Student: The target is a Fido domain-containing protein from Actinomycetes, with this sequence: MTRYLTTEQLLYYGRLAVEHGQLHVRDWGLVESALYRPQASAFGQDAYPDVWTKAAALLQSLATNHAFVDGNKRTALAATYAFLRLNNERLTIYNDDAVGLVLAVATGQLADIEKIAEALRAGAE

The starting minibinder is: MDKALQKALDRLAKLYNKFKEENKKDPKKVKELKQDFQFLFNALSIGTEEKKKQVRKKMKEVFS

Folding the sequences together gives this model.
Amino acid sequence: MTRYLTTEQLLYYGRLAVEHGQLHVRDWGLVESALYRPQASAFGQDAYPDVWTKAAALLQSLATNHAFVDGNKRTALAATYAFLRLNNERLTIYNDDAVGLVLAVATGQLADIEKIAEALRAGAE
Amino acid sequence: MDKALQKALDRLAKLYNKFKEENKKDPKKVKELKQDFQFLFNALSIGTEEKKKQVRKKMKEVFS
Repeated sequence: MTRYLTTEQLLYYGRLAVEHGQLHVRDWGLVESALYRPQASAFGQDAYPDVWTKAAALLQSLATNHAFVDGNKRTALAATYAFLRLNNERLTIYNDDAVGLVLAVATGQLADIEKIAEALRAGAE
Repeated sequence: MDKALQKALDRLAKLYNKFKEENKKDPKKVKELKQDFQFLFNALSIGTEEKKKQVRKKMKEVFS
């Protein structure tokens, strides 16, 4: 059964990933929307059927929705890592590859959930 | 040298070393902690090339 991040866990990991240790919320509705998106369903079926598409949905929402005043990309990366770890998966993309993925998602260069999920899965152990 | 970034890197390093010491008798857990913290340091590297270099320097000190 998939385990999902709470708001408190998201803020904890986001604060660790930002320079000042402070993560200022611009829009709490967008925080909640991003955290809920991986759980979305229609007609009794998960919109994101596996941990990798769920992680992709989380990453895309946090990287693009501007829920925080600053640190959106770093929080998105940290939260996605934590979500996967909570579900016994480990993302192993490091350095420029991780930054490149987050930037591609944030700018819309990579917008297809299945393609984002594939990139995350290819960078995992 | 970005001073705010350095404080964040020092904070992560202190936390990593604390958890490593607490779990030093469990090599599998120590390996997982190292991997998790390497990823967190990488999240801080999002930014200019100067910030990336500062983060990489700290990671060499912490994980060597």

Tutor: Every structure and binding outcome here is a computational estimate, and none has been measured.

Student: What does N to T at position 42 of the binder do?

Tutor: Predicted affinity is higher, and this design becomes the parent, on which substitutions are made. In helix 2, N42 rests against target Y94 and N95, whereas T42 only grazes target N95, A98 and V99. These lighter contacts do not explain the gain.

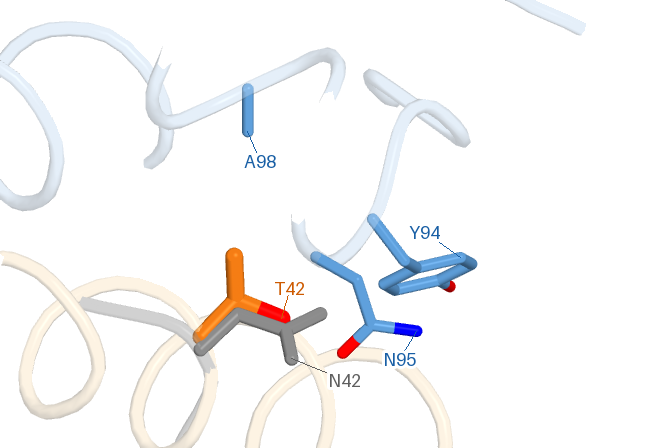
N to T at position 42, with the old side chain gray, the new one orange, and target Y94, N95 and A98 blue. The close-ups each come from a single predicted structure, whose polar contacts are dashed; only those that persist from model to model count as bonds in the text.

Student: What about R to S at position 11 with E to W at position 32?

Tutor: The calculation strongly disfavors the pair, so the parent stays. Binder R11, in helix 1, hydrogen-bonds to the backbone of target V18, while binder E32 brushes target R85 and R90. The new design has no reliable placement. Losing that bond, or replacing an acid near two arginines with a bulky ring, could be responsible.

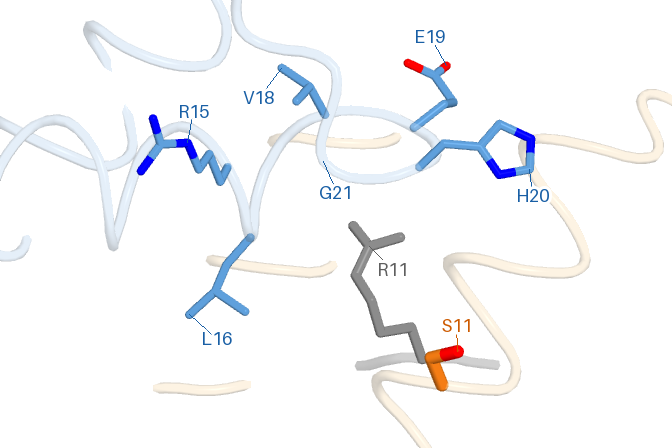
R to S at position 11, near target V18, E19 and H20.

Student: And A to R at position 4 with E to Q at position 32?

Tutor: This is expected to be a weaker binder. Both positions start with only glancing contacts. Binder R4 now lies against target E19 and H20, and binder Q32 hydrogen-bonds to target R85, so the contacts leave the loss unexplained.

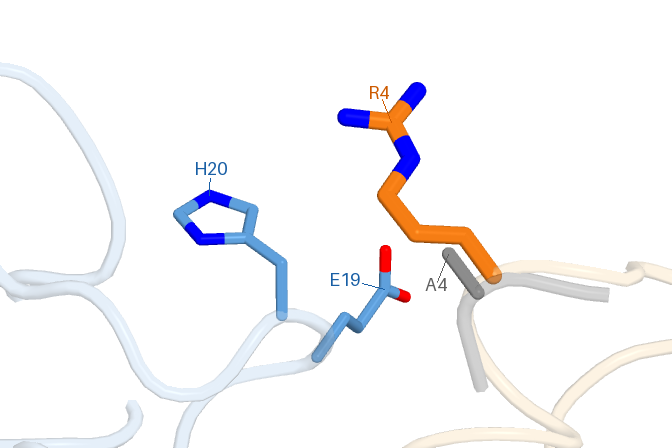
A to R at position 4, beside target E19 and H20.

Student: How does D to S at position 36 fare?

Tutor: Predicted affinity is much lower. From helix 2, D36 hydrogen-bonds to target Y81 and forms salt bridges with target R85 and R90. With serine, no dependable complex emerges. Serine is shorter and uncharged, suggesting that this basic patch needs the carboxylate.

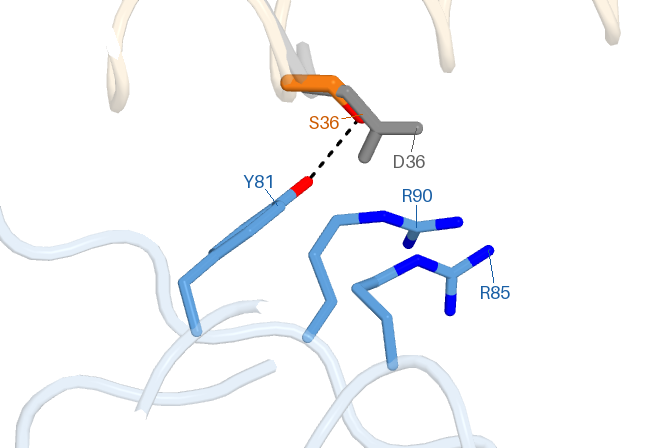
D to S at position 36, with target Y81, R85 and R90.

Student: What happens with T to F at position 42 and K to I at position 51?

Tutor: The design is heavily disfavored by the calculation, and its placement is uncertain. A large ring replaces the small threonine near target N95, A98 and V99, and helix 3 loses the salt bridge from K51 to target E19. Crowding or the lost charge might matter.

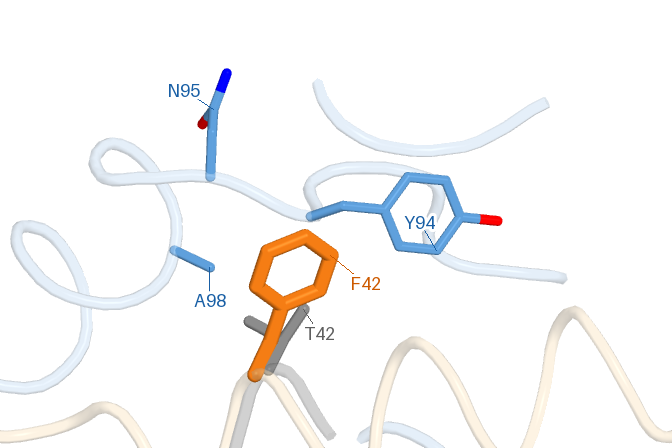
T to F at position 42, near target Y94, N95 and A98.

Student: How about L to S at position 15, F to V at position 39 and I to F at position 46?

Tutor: Predicted affinity is lower. Position 15 loses its faint contact with target Y12 and L16. Binder F39 lies against target L77, Y81, L91 and Y94, but valine reaches only the first two. In the binder's loop, F46 keeps target K73, R74 and V99 and adds V102 and L103, which apparently does not make up for the losses.

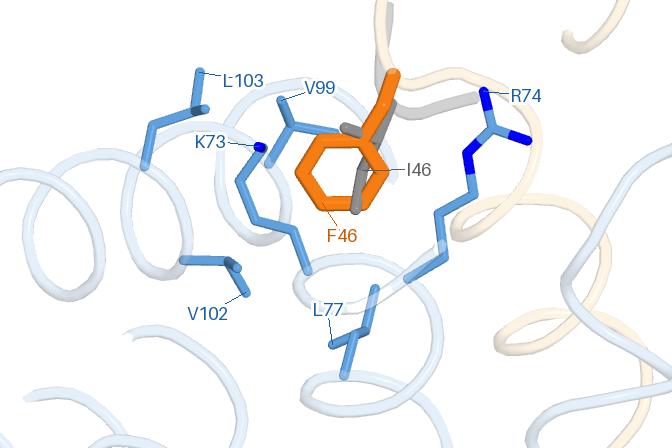
I to F at position 46, among target K73, R74, V99, V102 and L103.

Student: What comes of A to Y at position 8 with Q to R at position 38?

Tutor: A much stronger binder is expected, and it becomes the parent. In helix 1, Y8 keeps alanine's contact with target E19 and adds a hydrogen bond to the backbone of target L16. Binder R38 rests on target Y94, as glutamine does. Elsewhere, binder L40, A43 and R56 gain contacts with target A17, L77 and N95, respectively, while binder L12 leaves target L16. Tyrosine's longer reach is a plausible cause, though the two substitutions cannot be separated.

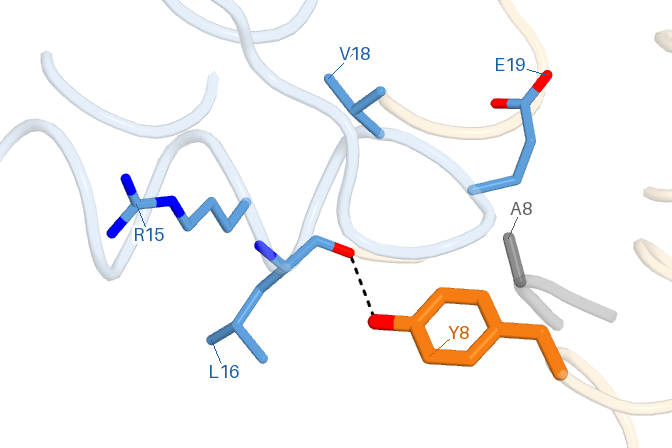
A to Y at position 8, beside target L16, V18 and E19.

Student: And A to V at position 43 with L to F at position 44?

Tutor: Predicted affinity is far lower, with no trustworthy bound arrangement. In the parent's helix 2, A43 meets target L77, and L44 meets target A17 and V18. Both side chains grow, so either could overfill the space.

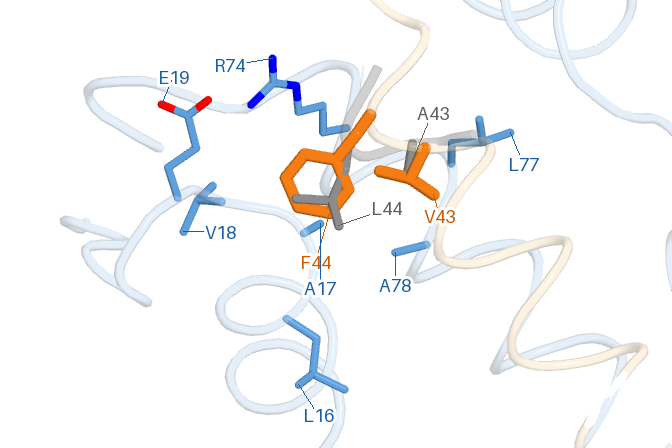
A to V at position 43 and L to F at position 44, near target A17, V18 and L77.

Student: What about R to L at position 38 with K to Q at position 51?

Tutor: The calculation disfavors it. Binder L38 still contacts target Y94, but Q51 gives up the salt bridge to target E19. The backbones of binder L44 and I46 gain hydrogen bonds to target R74, while binder D36 and A43 lose their packing against target Y81 and L77. The losses may outweigh the gains.

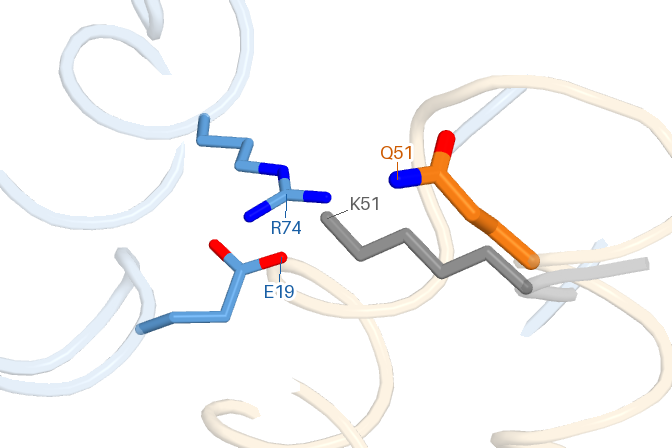
K to Q at position 51, with target E19 and R74.

Student: How do D to L at position 36, F to Y at position 39 and L to F at position 40 fare?

Tutor: They are expected to give a far weaker binder, and no clear complex is predicted. Leucine cannot make binder D36's polar bonds to target Y81 and R90, which may suffice to explain it. Position 39 also adds a hydroxyl near target L77 and Y94, and position 40 adds bulk by target L16 and A17.

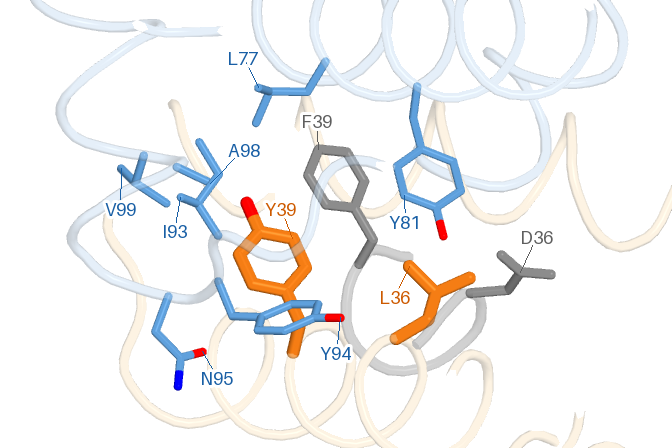
D to L at position 36 and F to Y at position 39, overlaid on the parent's pose near target L77, Y81 and Y94.

Student: What does L to F at position 44 do alone?

Tutor: Predicted affinity is much lower, and the binder cannot be placed reliably. The surface at target A17 and V18 seems to accommodate leucine but not a rigid ring. This substitution could therefore account for the earlier loss alongside valine at position 43.

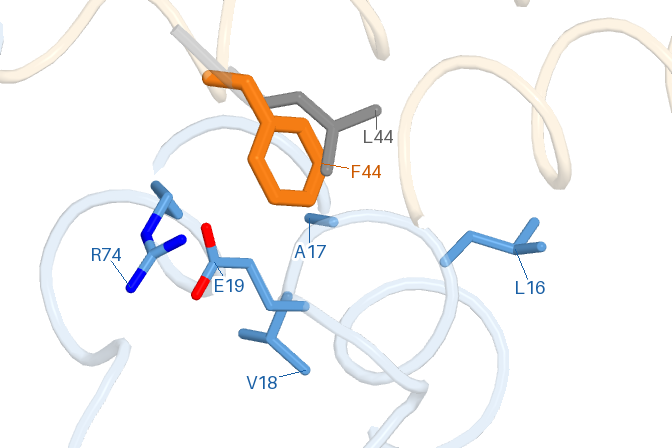
L to F at position 44, beside target A17, V18 and R74.

Student: And S to L at position 45?

Tutor: It is strongly disfavored by the calculation. In helix 2, S45 just grazes target V99, whereas leucine presses against target N95. Binder R56 loses its hydrogen bond to that same N95, and binder A43 loses target L77. The added bulk probably disturbs neighboring contacts.

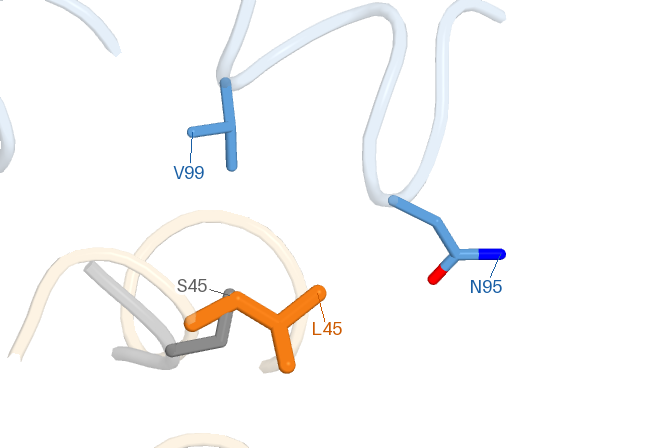
S to L at position 45, near target N95 and V99.

Student: What about T to F at position 42, A to I at position 43 and K to E at position 51?

Tutor: A much weaker binder is expected, with no credible placement. In this parent, T42 hydrogen-bonds to the backbone of target N95, which a phenylalanine side chain cannot do. Isoleucine adds bulk against target L77, and glutamate puts a like charge near target E19, where lysine forms a salt bridge. Any of these could contribute.

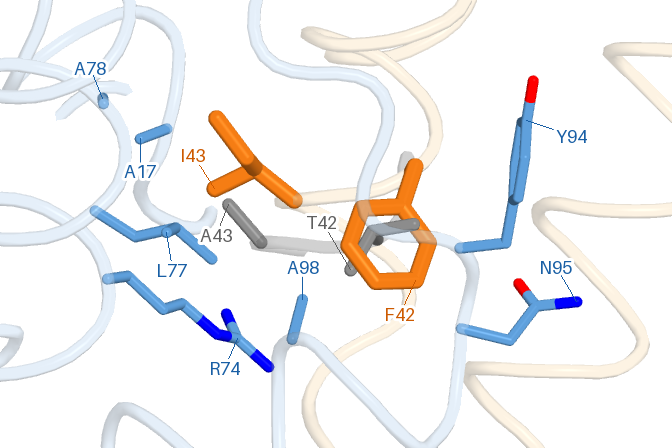
T to F at position 42 and A to I at position 43, with target L77, Y94 and N95.

Student: How about Q to M at position 35, A to V at position 43 and K to Q at position 51?

Tutor: The calculation favors this design, making it the parent. Binder M35 stays against target R90 but loses glutamine's hydrogen bond. Binder V43 reaches beyond target L77 to A17, R74 and A78, perhaps filling that space better than alanine. Binder Q51 loses the salt bridge to target E19, but also removes a positive charge near target R74.

As in the earlier design with Q51, the backbones of binder L44 and I46 hydrogen-bond to target R74. Some packing is lost at binder positions 36, 40 and 42. No single substitution can take the credit.

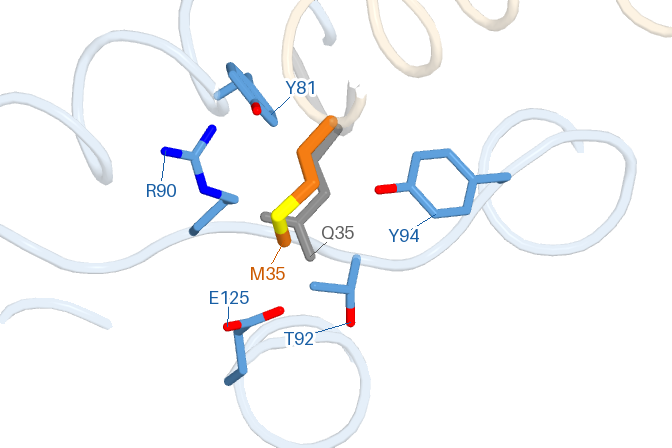
Q to M at position 35, near target Y81, R90 and Y94.

Student: What follows from Y to R at position 8, F to I at position 39 and V to A at position 43?

Tutor: Predicted affinity is far lower, and no convincing complex appears. The design replaces the tyrosine bonded to target L16, removes the ring against target Y81 and Y94, and shrinks the side chain by target A17 and A78. Several packing sites probably suffer at once.

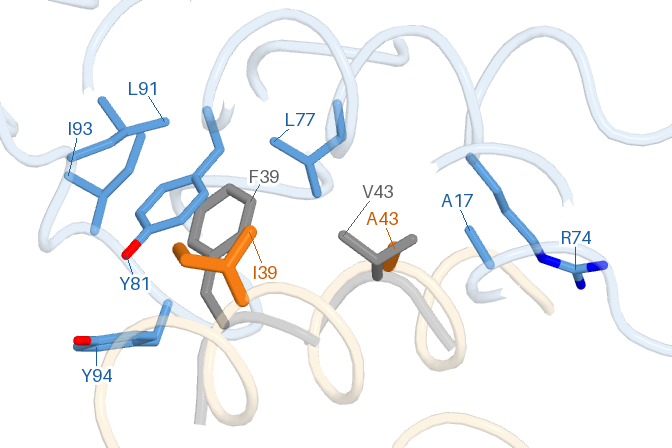
F to I at position 39 and V to A at position 43, among target A17, L77, Y81 and Y94.

Student: And L to Y at position 5, D to E at position 36 and Q to H at position 51?

Tutor: This combination is sharply disfavored by the calculation and has no dependable pose. In the parent, L5 rests on target E19, and Q51 skims it. Glutamate keeps binder D36's charge, but its extra length may misalign the bonds to target Y81 and R90. The other substitutions could also be responsible.

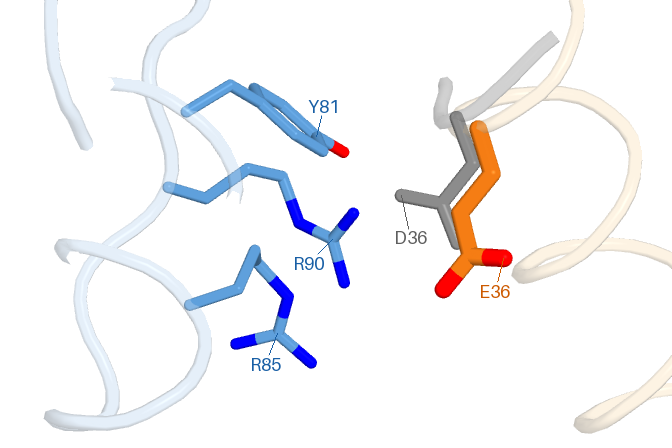
D to E at position 36, with target Y81, R85 and R90.

Student: What does F to V at position 39 do alone?

Tutor: The result is expected to be a much weaker binder, with its placement unresolved. Valine is probably too small to span target L77, Y81, L91 and Y94 as the ring does. The earlier design containing V39 suffers less, but its parent and accompanying substitutions differ.

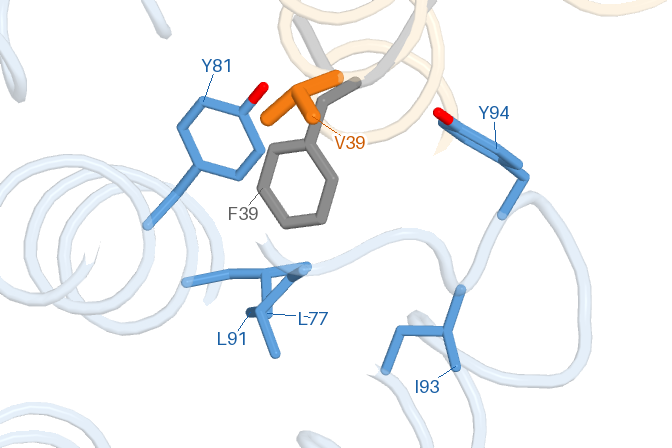
F to V at position 39, overlaid on the parent's pose among target L77, Y81, L91 and Y94.

Student: And F to Y at position 39?

Tutor: Predicted affinity is lower. Tyrosine keeps phenylalanine's packing partners and adds a hydrogen bond to the backbone of target I93. Binder D36 regains a salt bridge to target R85, but binder T42 loses its bond to target N95, and binder E32 leaves target R90. Accommodating a polar hydroxyl in this largely hydrophobic site may cost more than it returns.

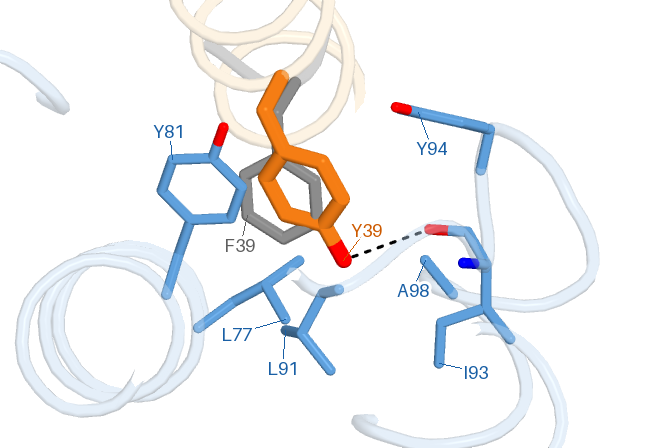
F to Y at position 39, among target L77, Y81, I93 and Y94.

Student: What about F to I at position 39, V to K at position 43 and R to Q at position 56?

Tutor: The calculation strongly disfavors it and finds no reliable bound structure. The ring at position 39 is gone, lysine brings a positive charge to valine's site beside target R74 and L77, and helix 3 loses R56's salt bridge to target D96. Each is a plausible cause.

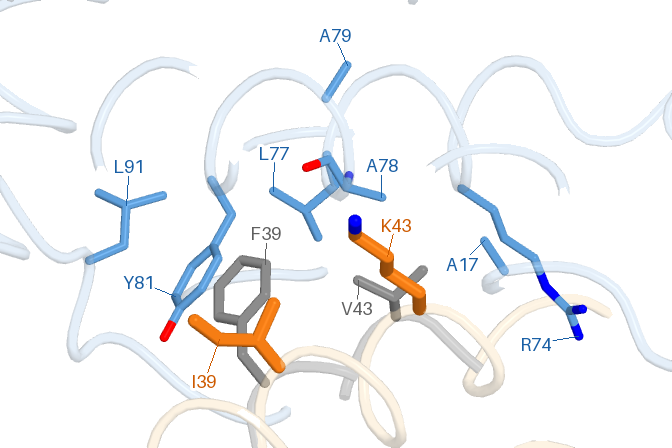
F to I at position 39 and V to K at position 43, overlaid on the parent's pose near target R74, L77 and Y81.

Student: Which design is best overall?

Tutor: It carries A to Y at position 8, Q to M at position 35, Q to R at position 38, N to T at position 42, A to V at position 43 and K to Q at position 51. Its predicted affinity is much higher than the starting design's, and its interface is modelled with confidence.

Its sequence is: MDKALQKYLDRLAKLYNKFKEENKKDPKKVKELKMDFRFLFTVLSIGTEEQKKQVRKKMKEVFS

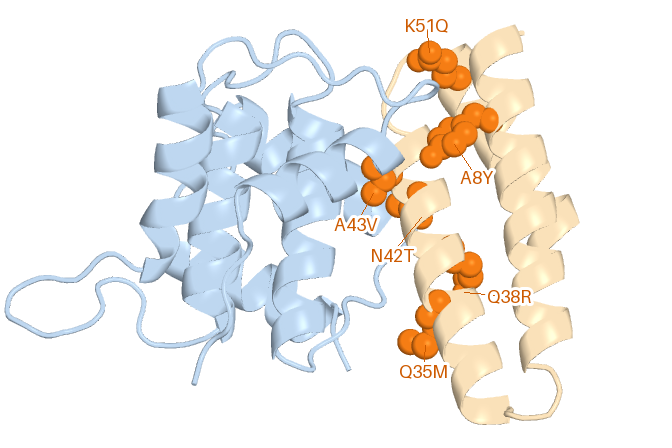
The whole final complex, with the target pale blue, the binder pale orange, and side chains that differ from the start as orange spheres.

Student: What does this target want from a binder?

Tutor: The predictions favor an interface built around helix 2. The clearest preferences are aspartate at position 36 for target Y81 and R90, phenylalanine at 39 for target L77, Y81, L91 and Y94, and leucine at 44 by target A17. Threonine is favored at 42, beside target Y94 and N95.

Tyrosine at 8, reaching target L16, and valine at 43, against target L77 and A78, are favored within combinations, as are binder M35, R38 and Q51. Around them, binder I46 lies against target K73, R74 and V99, and binder K52 and R56 pair with target D96.

The predictions argue against removing the acid at position 36, shrinking the ring at 39 or giving it a hydroxyl, and introducing phenylalanine at 44 or leucine at 45. They appear to favor a snug fit that preserves neighboring interactions over simply adding contacts.